The target is the large ribosomal subunit protein uL29 from Candidatus Terrybacteria, or possibly one domain of it. The binding site spans two helical stretches and their neighbouring loops. The binder is a 122-residue nanobody, numbered sequentially along its chain rather than by an antibody scheme. All structures and binding effects here are computed predictions, not measurements.

Target sequence: MNTGLIMDIGDIRGKGDKELLSDLHDQREALRSARFELAAGRKKNIRAIREIRQTIAKMLTVLAERHRSA

Starting nanobody: QVQLQESGGGLVQAGGSLRLSCAKSGRTSLINAMGWFRQAPGKEREFVAAISLNDGSTNYADSVKGRFTILRDKGMNTAYLQMNSLEPEDTAVYYCAASVLNSLRADSFVFWGQGTQVTVSS

At the start, the binder's CDR1 loop lies against target residues S22 to Q27, while CDR3 reaches across both helices, from target E29 to I52. Every mutation is in the binder, and each variant is compared with the working design, the best one so far.

## Variant 1: positions 107 and 110

Q: Is D107N/V110F likely to strengthen binding?

A: No, it probably weakens it, and the starting sequence remains the working design. In CDR3, D107 only grazes target K44, N45, R47 and A48, while V110 packs against target A30 and A34 and hydrogen-bonds through its backbone to target S33. The variant removes a charge and adds bulk, but it yields no reliable pose, and neither mutation can be singled out.

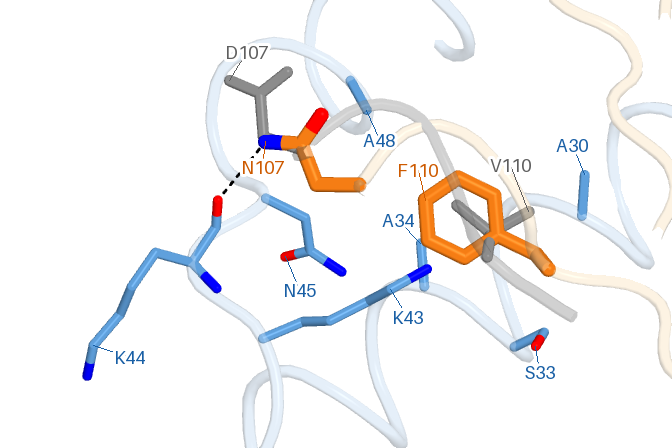
D107N/V110F near target A30, S33, A34, K44 and N45, with old side chains gray, new ones orange and target residues blue. Throughout, dashed lines are the polar contacts of just the one model drawn; the text follows the consensus of the predictions, so the two can differ.

## Variant 2: positions 101 and 107

Q: True or false: L101I/D107S makes the nanobody a weaker binder.

A: True, it is predicted to be weaker and is dropped. L101 in CDR3 rests on target A48 and E51. Isoleucine branches closer to the backbone and may fit there less well, though serine also removes the charge at 107. The modelled complex is too uncertain to tell.

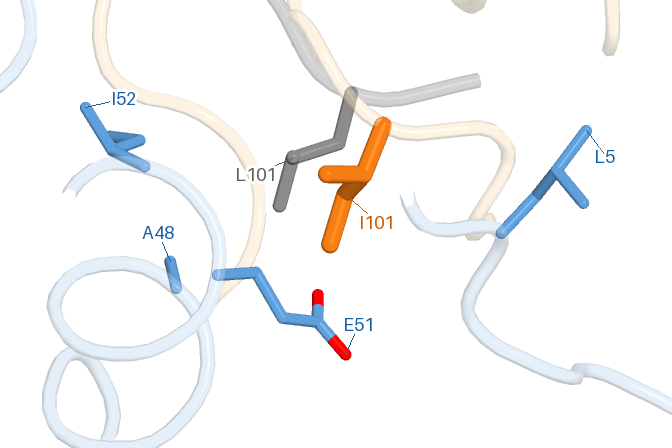
L101I beside target L5, A48, E51 and I52.

## Variant 3: position 32

Q: Does N32L compromise binding relative to the working design?

A: No, predicted binding is about equal, and the mutation is not adopted. Neither asparagine nor leucine makes lasting contact with the target from this CDR1 position, which may explain the indifference.

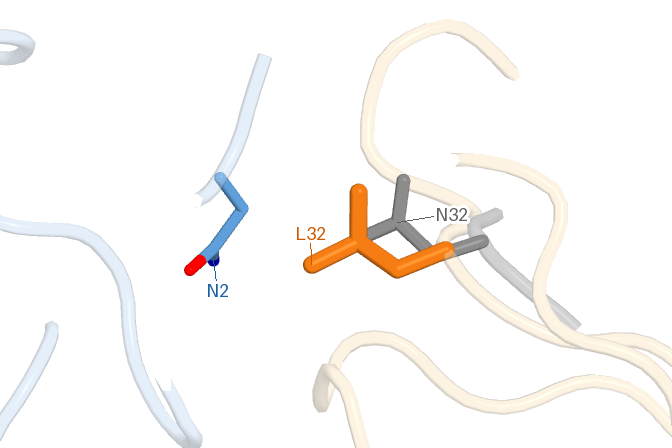
N32L with target N2.

## Variant 4: positions 27, 102 and 110

Q: Is R27H/N102T/V110F likely to strengthen binding?

A: No, it probably weakens it, so all three are set aside. R27 in CDR1 hydrogen-bonds to target S22, lies against target H25 and forms a salt bridge with target D26. Histidine is shorter and mostly uncharged, so it is unlikely to keep that bridge. However, N102, which brushes target L5, and V110 change too, and no dependable pose emerges.

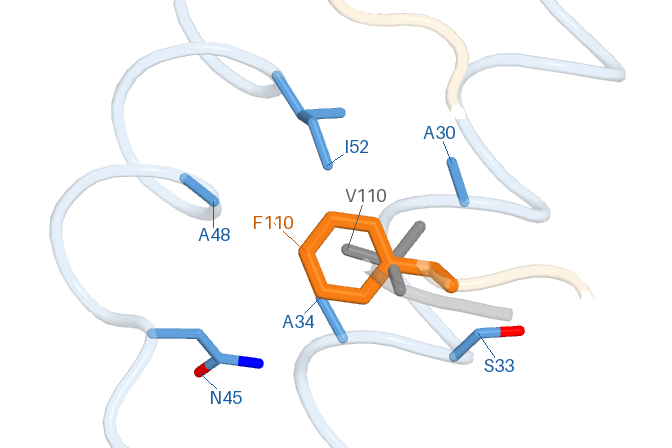
V110F among target A30, S33, A34, A48 and I52.

## Variant 5: position 31

Q: True or false: I31M weakens binding.

A: False, the model favors it, and it joins the working design. Neither side chain at this CDR1 position touches the target steadily, so the benefit seems indirect. Binder L101 gains packing with target I52, and binder R27 with target S22. In the framework, E44 gains a salt bridge to target K44 while R45 loses its bridge to target E37.

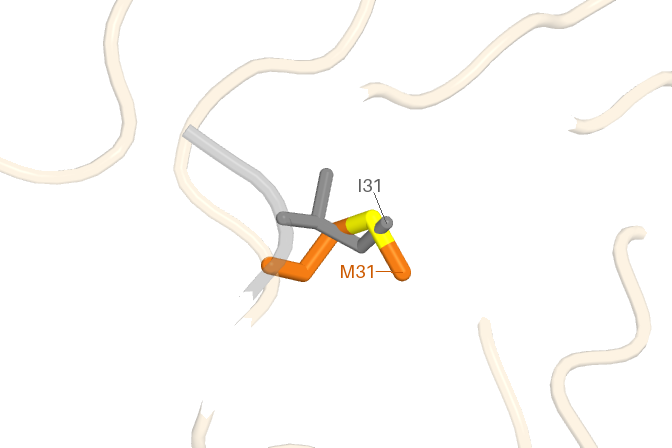
I31M, with no target residue near enough to draw.

## Variant 6: position 110

Q: Does V110F alone compromise binding?

A: Yes, predicted binding falls, and valine stays. The variant cannot be placed on the target with confidence. Valine fits against the small target residues A30 and A34, and an aromatic ring may be too much for that space as this design sits.

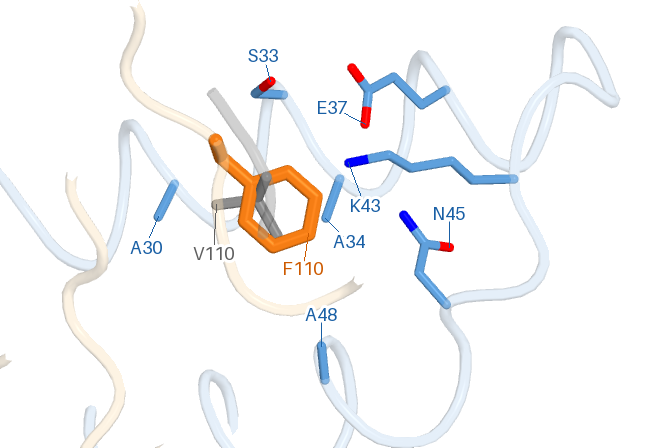
V110F with target A30, S33, A34, E37 and A48.

## Variant 7: positions 27 and 105

Q: Is R27T/R105N likely to strengthen binding?

A: No, it probably weakens it greatly and is discarded. R27 pairs with target D26, and R105 in CDR3 with target E51. Short, neutral replacements can form neither salt bridge, a plausible reason why no reliable pose is found, though their effects cannot be separated.

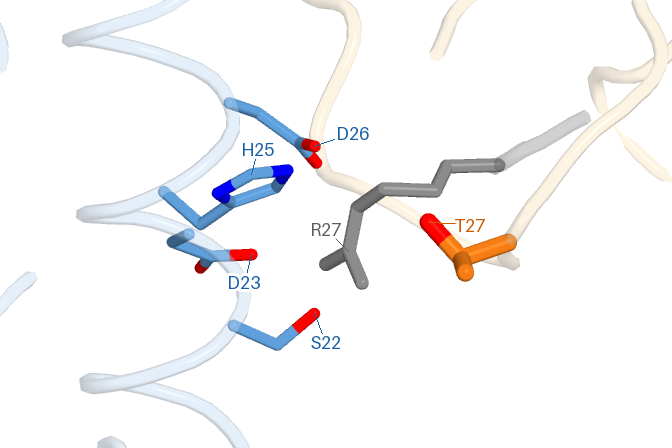
R27T beside target S22, D23, H25 and D26.

## Variant 8: position 105

Q: True or false: R105D makes the nanobody a weaker binder.

A: True, it is computed to be weaker, and arginine stays. R105 packs against target R47 despite their shared charge, so an acid might seem attractive. Yet aspartate gives up the salt bridge to target E51 and could repel it. The pose becomes uncertain, suggesting that the bridge outweighs the nearby positive charge.

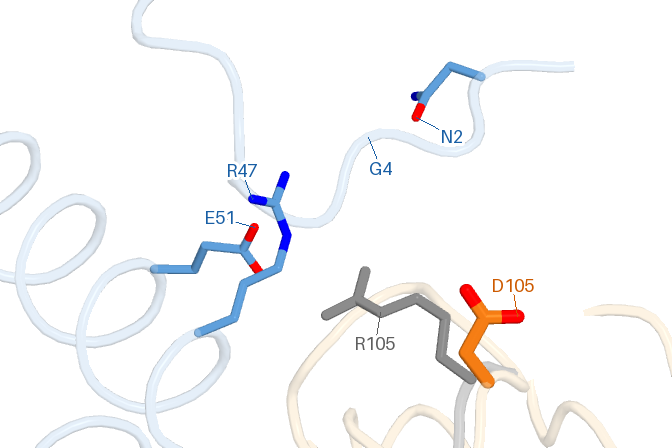
R105D near target R47 and E51.

## Variant 9: position 111

Q: Does F111V compromise binding relative to the working design?

A: Yes, the prediction worsens, so phenylalanine is retained. Its ring, at the end of CDR3, covers target E29, A30 and S33, whereas valine scarcely reaches S33. Binder R27 also loses packing with target S22. This helix surface appears to need a broad side chain.

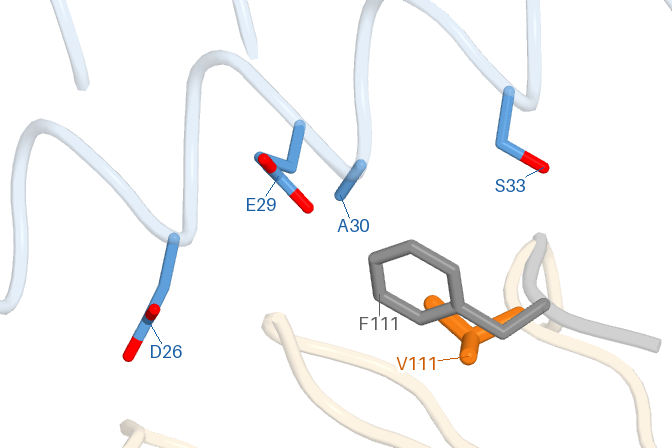
F111V against target D26, E29, A30 and S33.

## Variant 10: positions 27 and 30

Q: Is R27W/L30G likely to strengthen binding?

A: Yes, likely, and both mutations carry forward. W27 packs on target D26, giving up arginine's salt bridge and hydrogen bonds. L30 lay against target D23, D26 and Q27; glycine instead offers D26 a backbone hydrogen bond. Binder S29 gains a hydrogen bond to target D23, and binder V100 packs on target D26. Removing leucine may let CDR1 settle closer to this acidic patch, but neither mutation is tested alone.

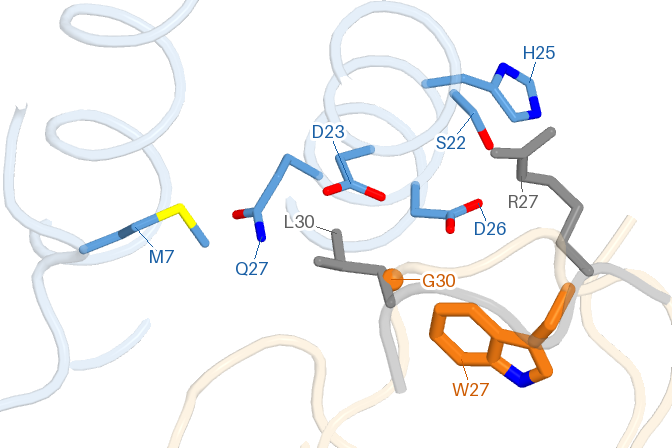
R27W/L30G along target S22, D23, H25, D26 and Q27.

## Variant 11: positions 27 and 107

Q: True or false: W27H/D107N weakens binding.

A: True, modelled binding declines, and the pair is rejected. H27 adds a hydrogen bond and packing with target S22, while N107 bonds to the backbone of target K44 and packs on target N45. But binder F111 loses target S33, and framework W112 loses target E37. Those distant losses may outweigh the local gains.

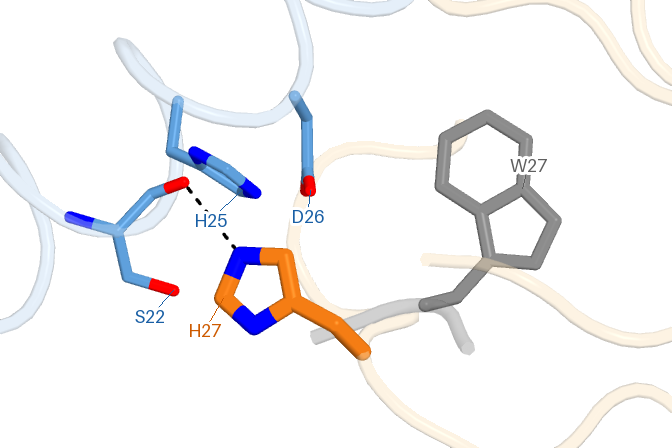
W27H beside target S22, H25 and D26.

## Variant 12: positions 32, 102 and 110

Q: Does N32L/N102T/V110F compromise binding?

A: No, it is a predicted improvement and becomes the working design. L32 now packs on target M7. Where N102 hardly met the target, T102 hydrogen-bonds to the backbone of target G4, L5 and I6, and both it and binder S103 pair backbone to backbone with L5. F110 spans both helices, touching target A30, S33, A34, E37, A48 and I52, although binder V100 loses target I52 and binder F111 loses target S33.

Earlier, N32L alone was neutral and V110F alone was unfavorable. The ring's fit therefore seems to depend on its companions, the remodelled CDR1, or both.

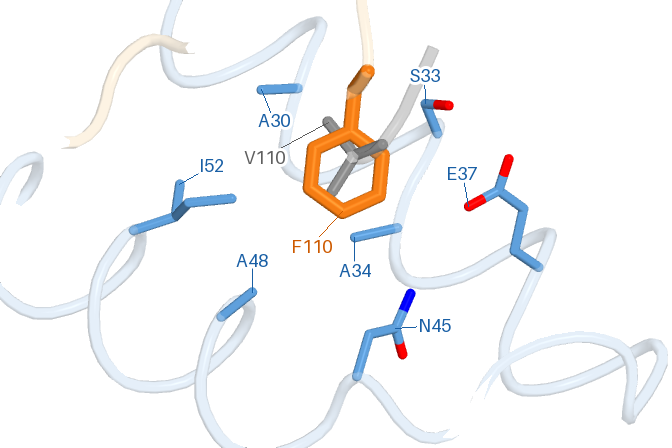
V110F among target A30, S33, A34, E37, A48 and I52.

## Variant 13: position 107

Q: Is D107N alone likely to strengthen binding?

A: No, it probably weakens it, and aspartate stays. Asparagine turns a glancing contact into a hydrogen bond with the backbone of target K44. Meanwhile, hydrogen bonds disappear between binder V100 and target Q27, binder T102 and target I6, and binder S103 and target L5. The new bond may pull CDR3 away from better ones.

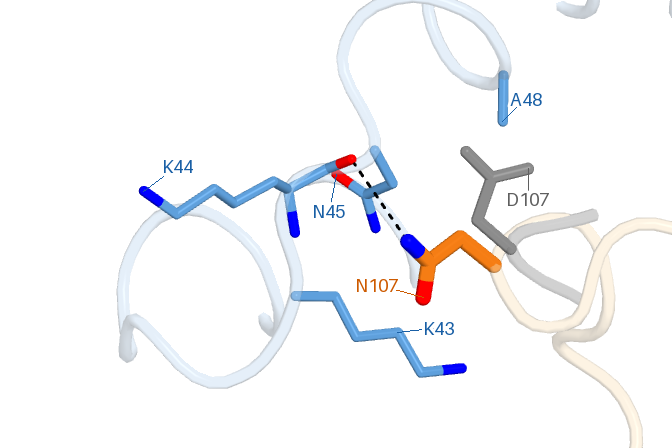
D107N near target K43, K44, N45 and A48.

## Variant 14: positions 101, 103 and 105

Q: True or false: L101F/S103T/R105Y makes the nanobody a weaker binder.

A: True, it is predicted to be far weaker and goes no further. L101 nestles among target I6, A48, E51 and I52, where a ring may crowd. Threonine adds a branch at 103, beside target L5, and tyrosine cannot replace the salt bridge from R105 to target E51. With no trustworthy pose, any of them could be responsible.

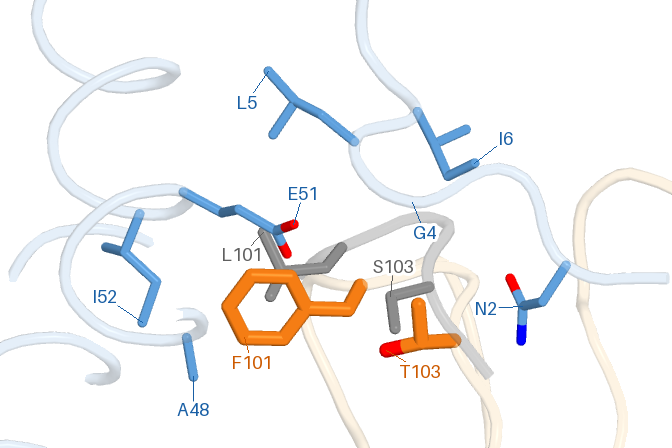
L101F/S103T with target L5, I6, A48, E51 and I52.

## Variant 15: positions 29 and 105

Q: Does S29D/R105D compromise binding relative to the working design?

A: Yes, severely in the model, so neither is kept. S29 in CDR1 hydrogen-bonds to target E19 and D23, and R105 pairs with target E51. Both mutations put an acid next to acids, and the pose is no longer reliable. R105D was already unfavorable alone, so the share due to S29D is uncertain.

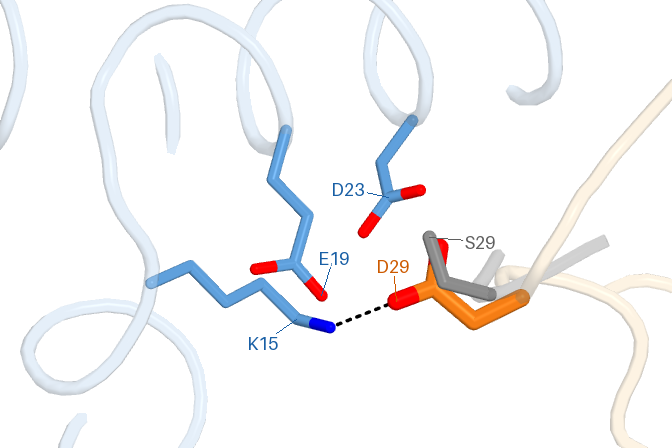
S29D near target K15, E19 and D23.

## Variant 16: position 27

Q: Is W27H alone likely to strengthen binding?

A: Yes, likely, and histidine enters the working design. Both rings only skim target S22 and D26, and binder F111 gains packing with target D26. These contacts explain little of the improvement. The earlier attempt at W27H differed in including D107N and preceding N32L/N102T/V110F.

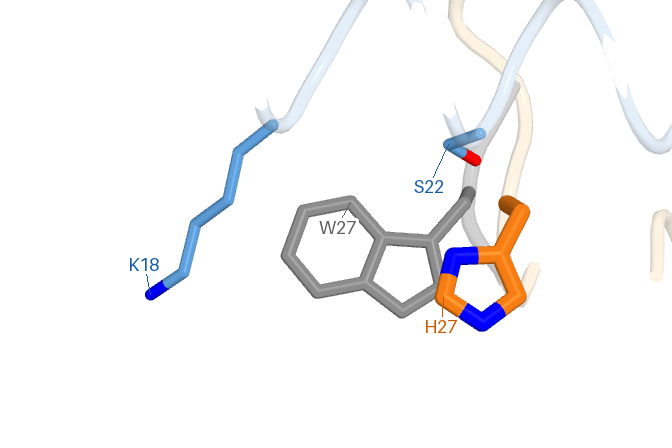
W27H with target K18 and S22.

## Variant 17: positions 102 and 107

Q: True or false: T102H/D107Q weakens binding.

A: False, predicted binding strengthens, and both are adopted. H102 gives up threonine's other hydrogen bonds but keeps the backbone pairing with target L5, and packs on target I6 as well as L5. Q107 reaches target K44 as well as N45, which aspartate already touched. Broader packing may explain the gain, though the credit cannot be divided.

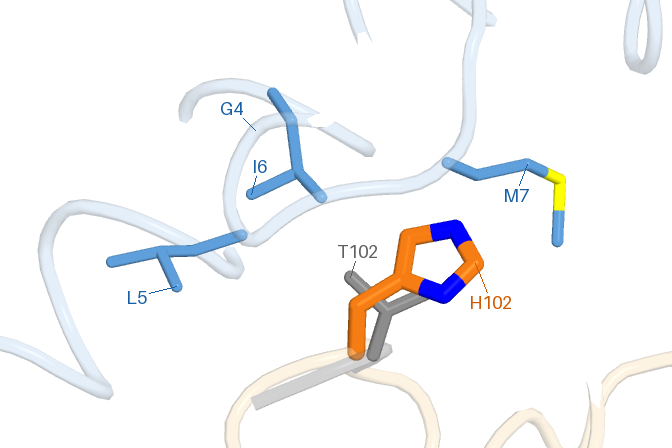
T102H along target G4, L5, I6 and M7.

## Variant 18: positions 101 and 111

Q: Does L101G/F111Y compromise binding?

A: Yes, it is computed to be much worse, and the working design stands. Glycine removes the side chain lodged among target I6, A48, E51 and I52. Tyrosine adds a hydroxyl to the ring lying on target D26, E29 and A30. Losing leucine looks the more disruptive change, but that is an inference, with no reliable pose to examine.

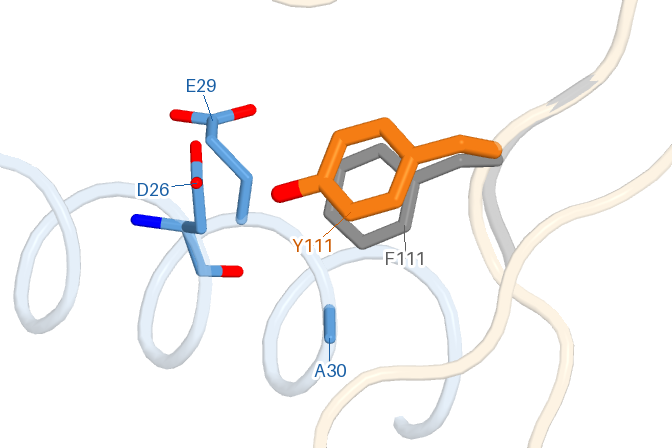
F111Y, laid onto the earlier design's pose, beside target D26, E29 and A30.

## Variant 19: position 107

Q: Is Q107N likely to strengthen binding?

A: No, it is probably neutral, so glutamine stays. The shorter amide keeps contact with target N45 and trades packing on target K44 for a hydrogen bond to its backbone, while binder H102 gains contact with target G4. The exchange appears roughly even.

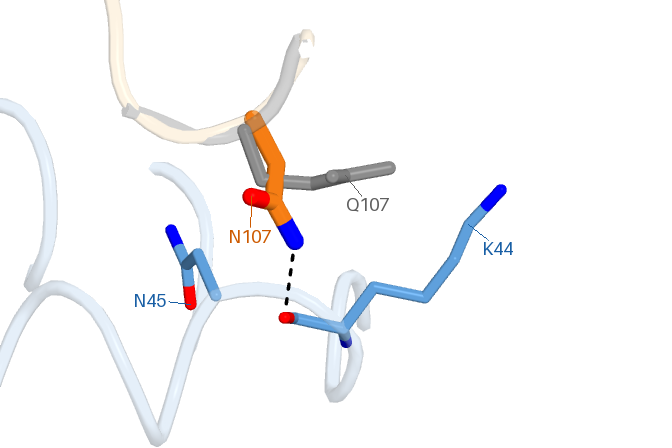
Q107N beside target K44 and N45.

## What the target wants

The best design is variant 17, which carries R27H/L30G/I31M/N32L/N102H/D107Q/V110F relative to the start. It is predicted to bind far better than the starting nanobody, with a confidently modelled interface.

Final sequence: QVQLQESGGGLVQAGGSLRLSCAKSGHTSGMLAMGWFRQAPGKEREFVAAISLNDGSTNYADSVKGRFTILRDKGMNTAYLQMNSLEPEDTAVYYCAASVLHSLRAQSFFFWGQGTQVTVSS

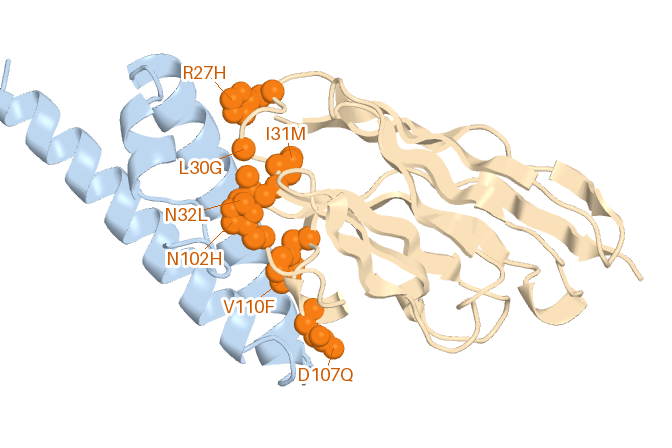
The whole final complex, with the target pale blue, the binder pale orange and side chains that differ from the start as orange spheres.

In CDR3, the predictions favor a hydrophobic core: leucine at 101 against target I6, A48 and I52, phenylalanine at 111 on target D26, E29 and A30, and, in the right surroundings, phenylalanine at 110 spanning the helices. Around it they favor arginine at 105 for target E51, backbone pairing and packing from H102 to target L5 and I6, and a neutral amide at 107 beside target K44 and N45.

In CDR1, they favor hydrogen bonds to the acidic patch: H27 and the backbone of G30 to target D23, and S29 to target E19 and D23. Binder M31 and L32 add packing on target D26 and M7.

The predictions argue against shrinking F111 and against an acid at 105. Replacing L101 or placing an acid at 29 also looks risky, though these appear only in combinations. Finally, as V110F and W27H show, a mutation's predicted value can depend on the residues that accompany it.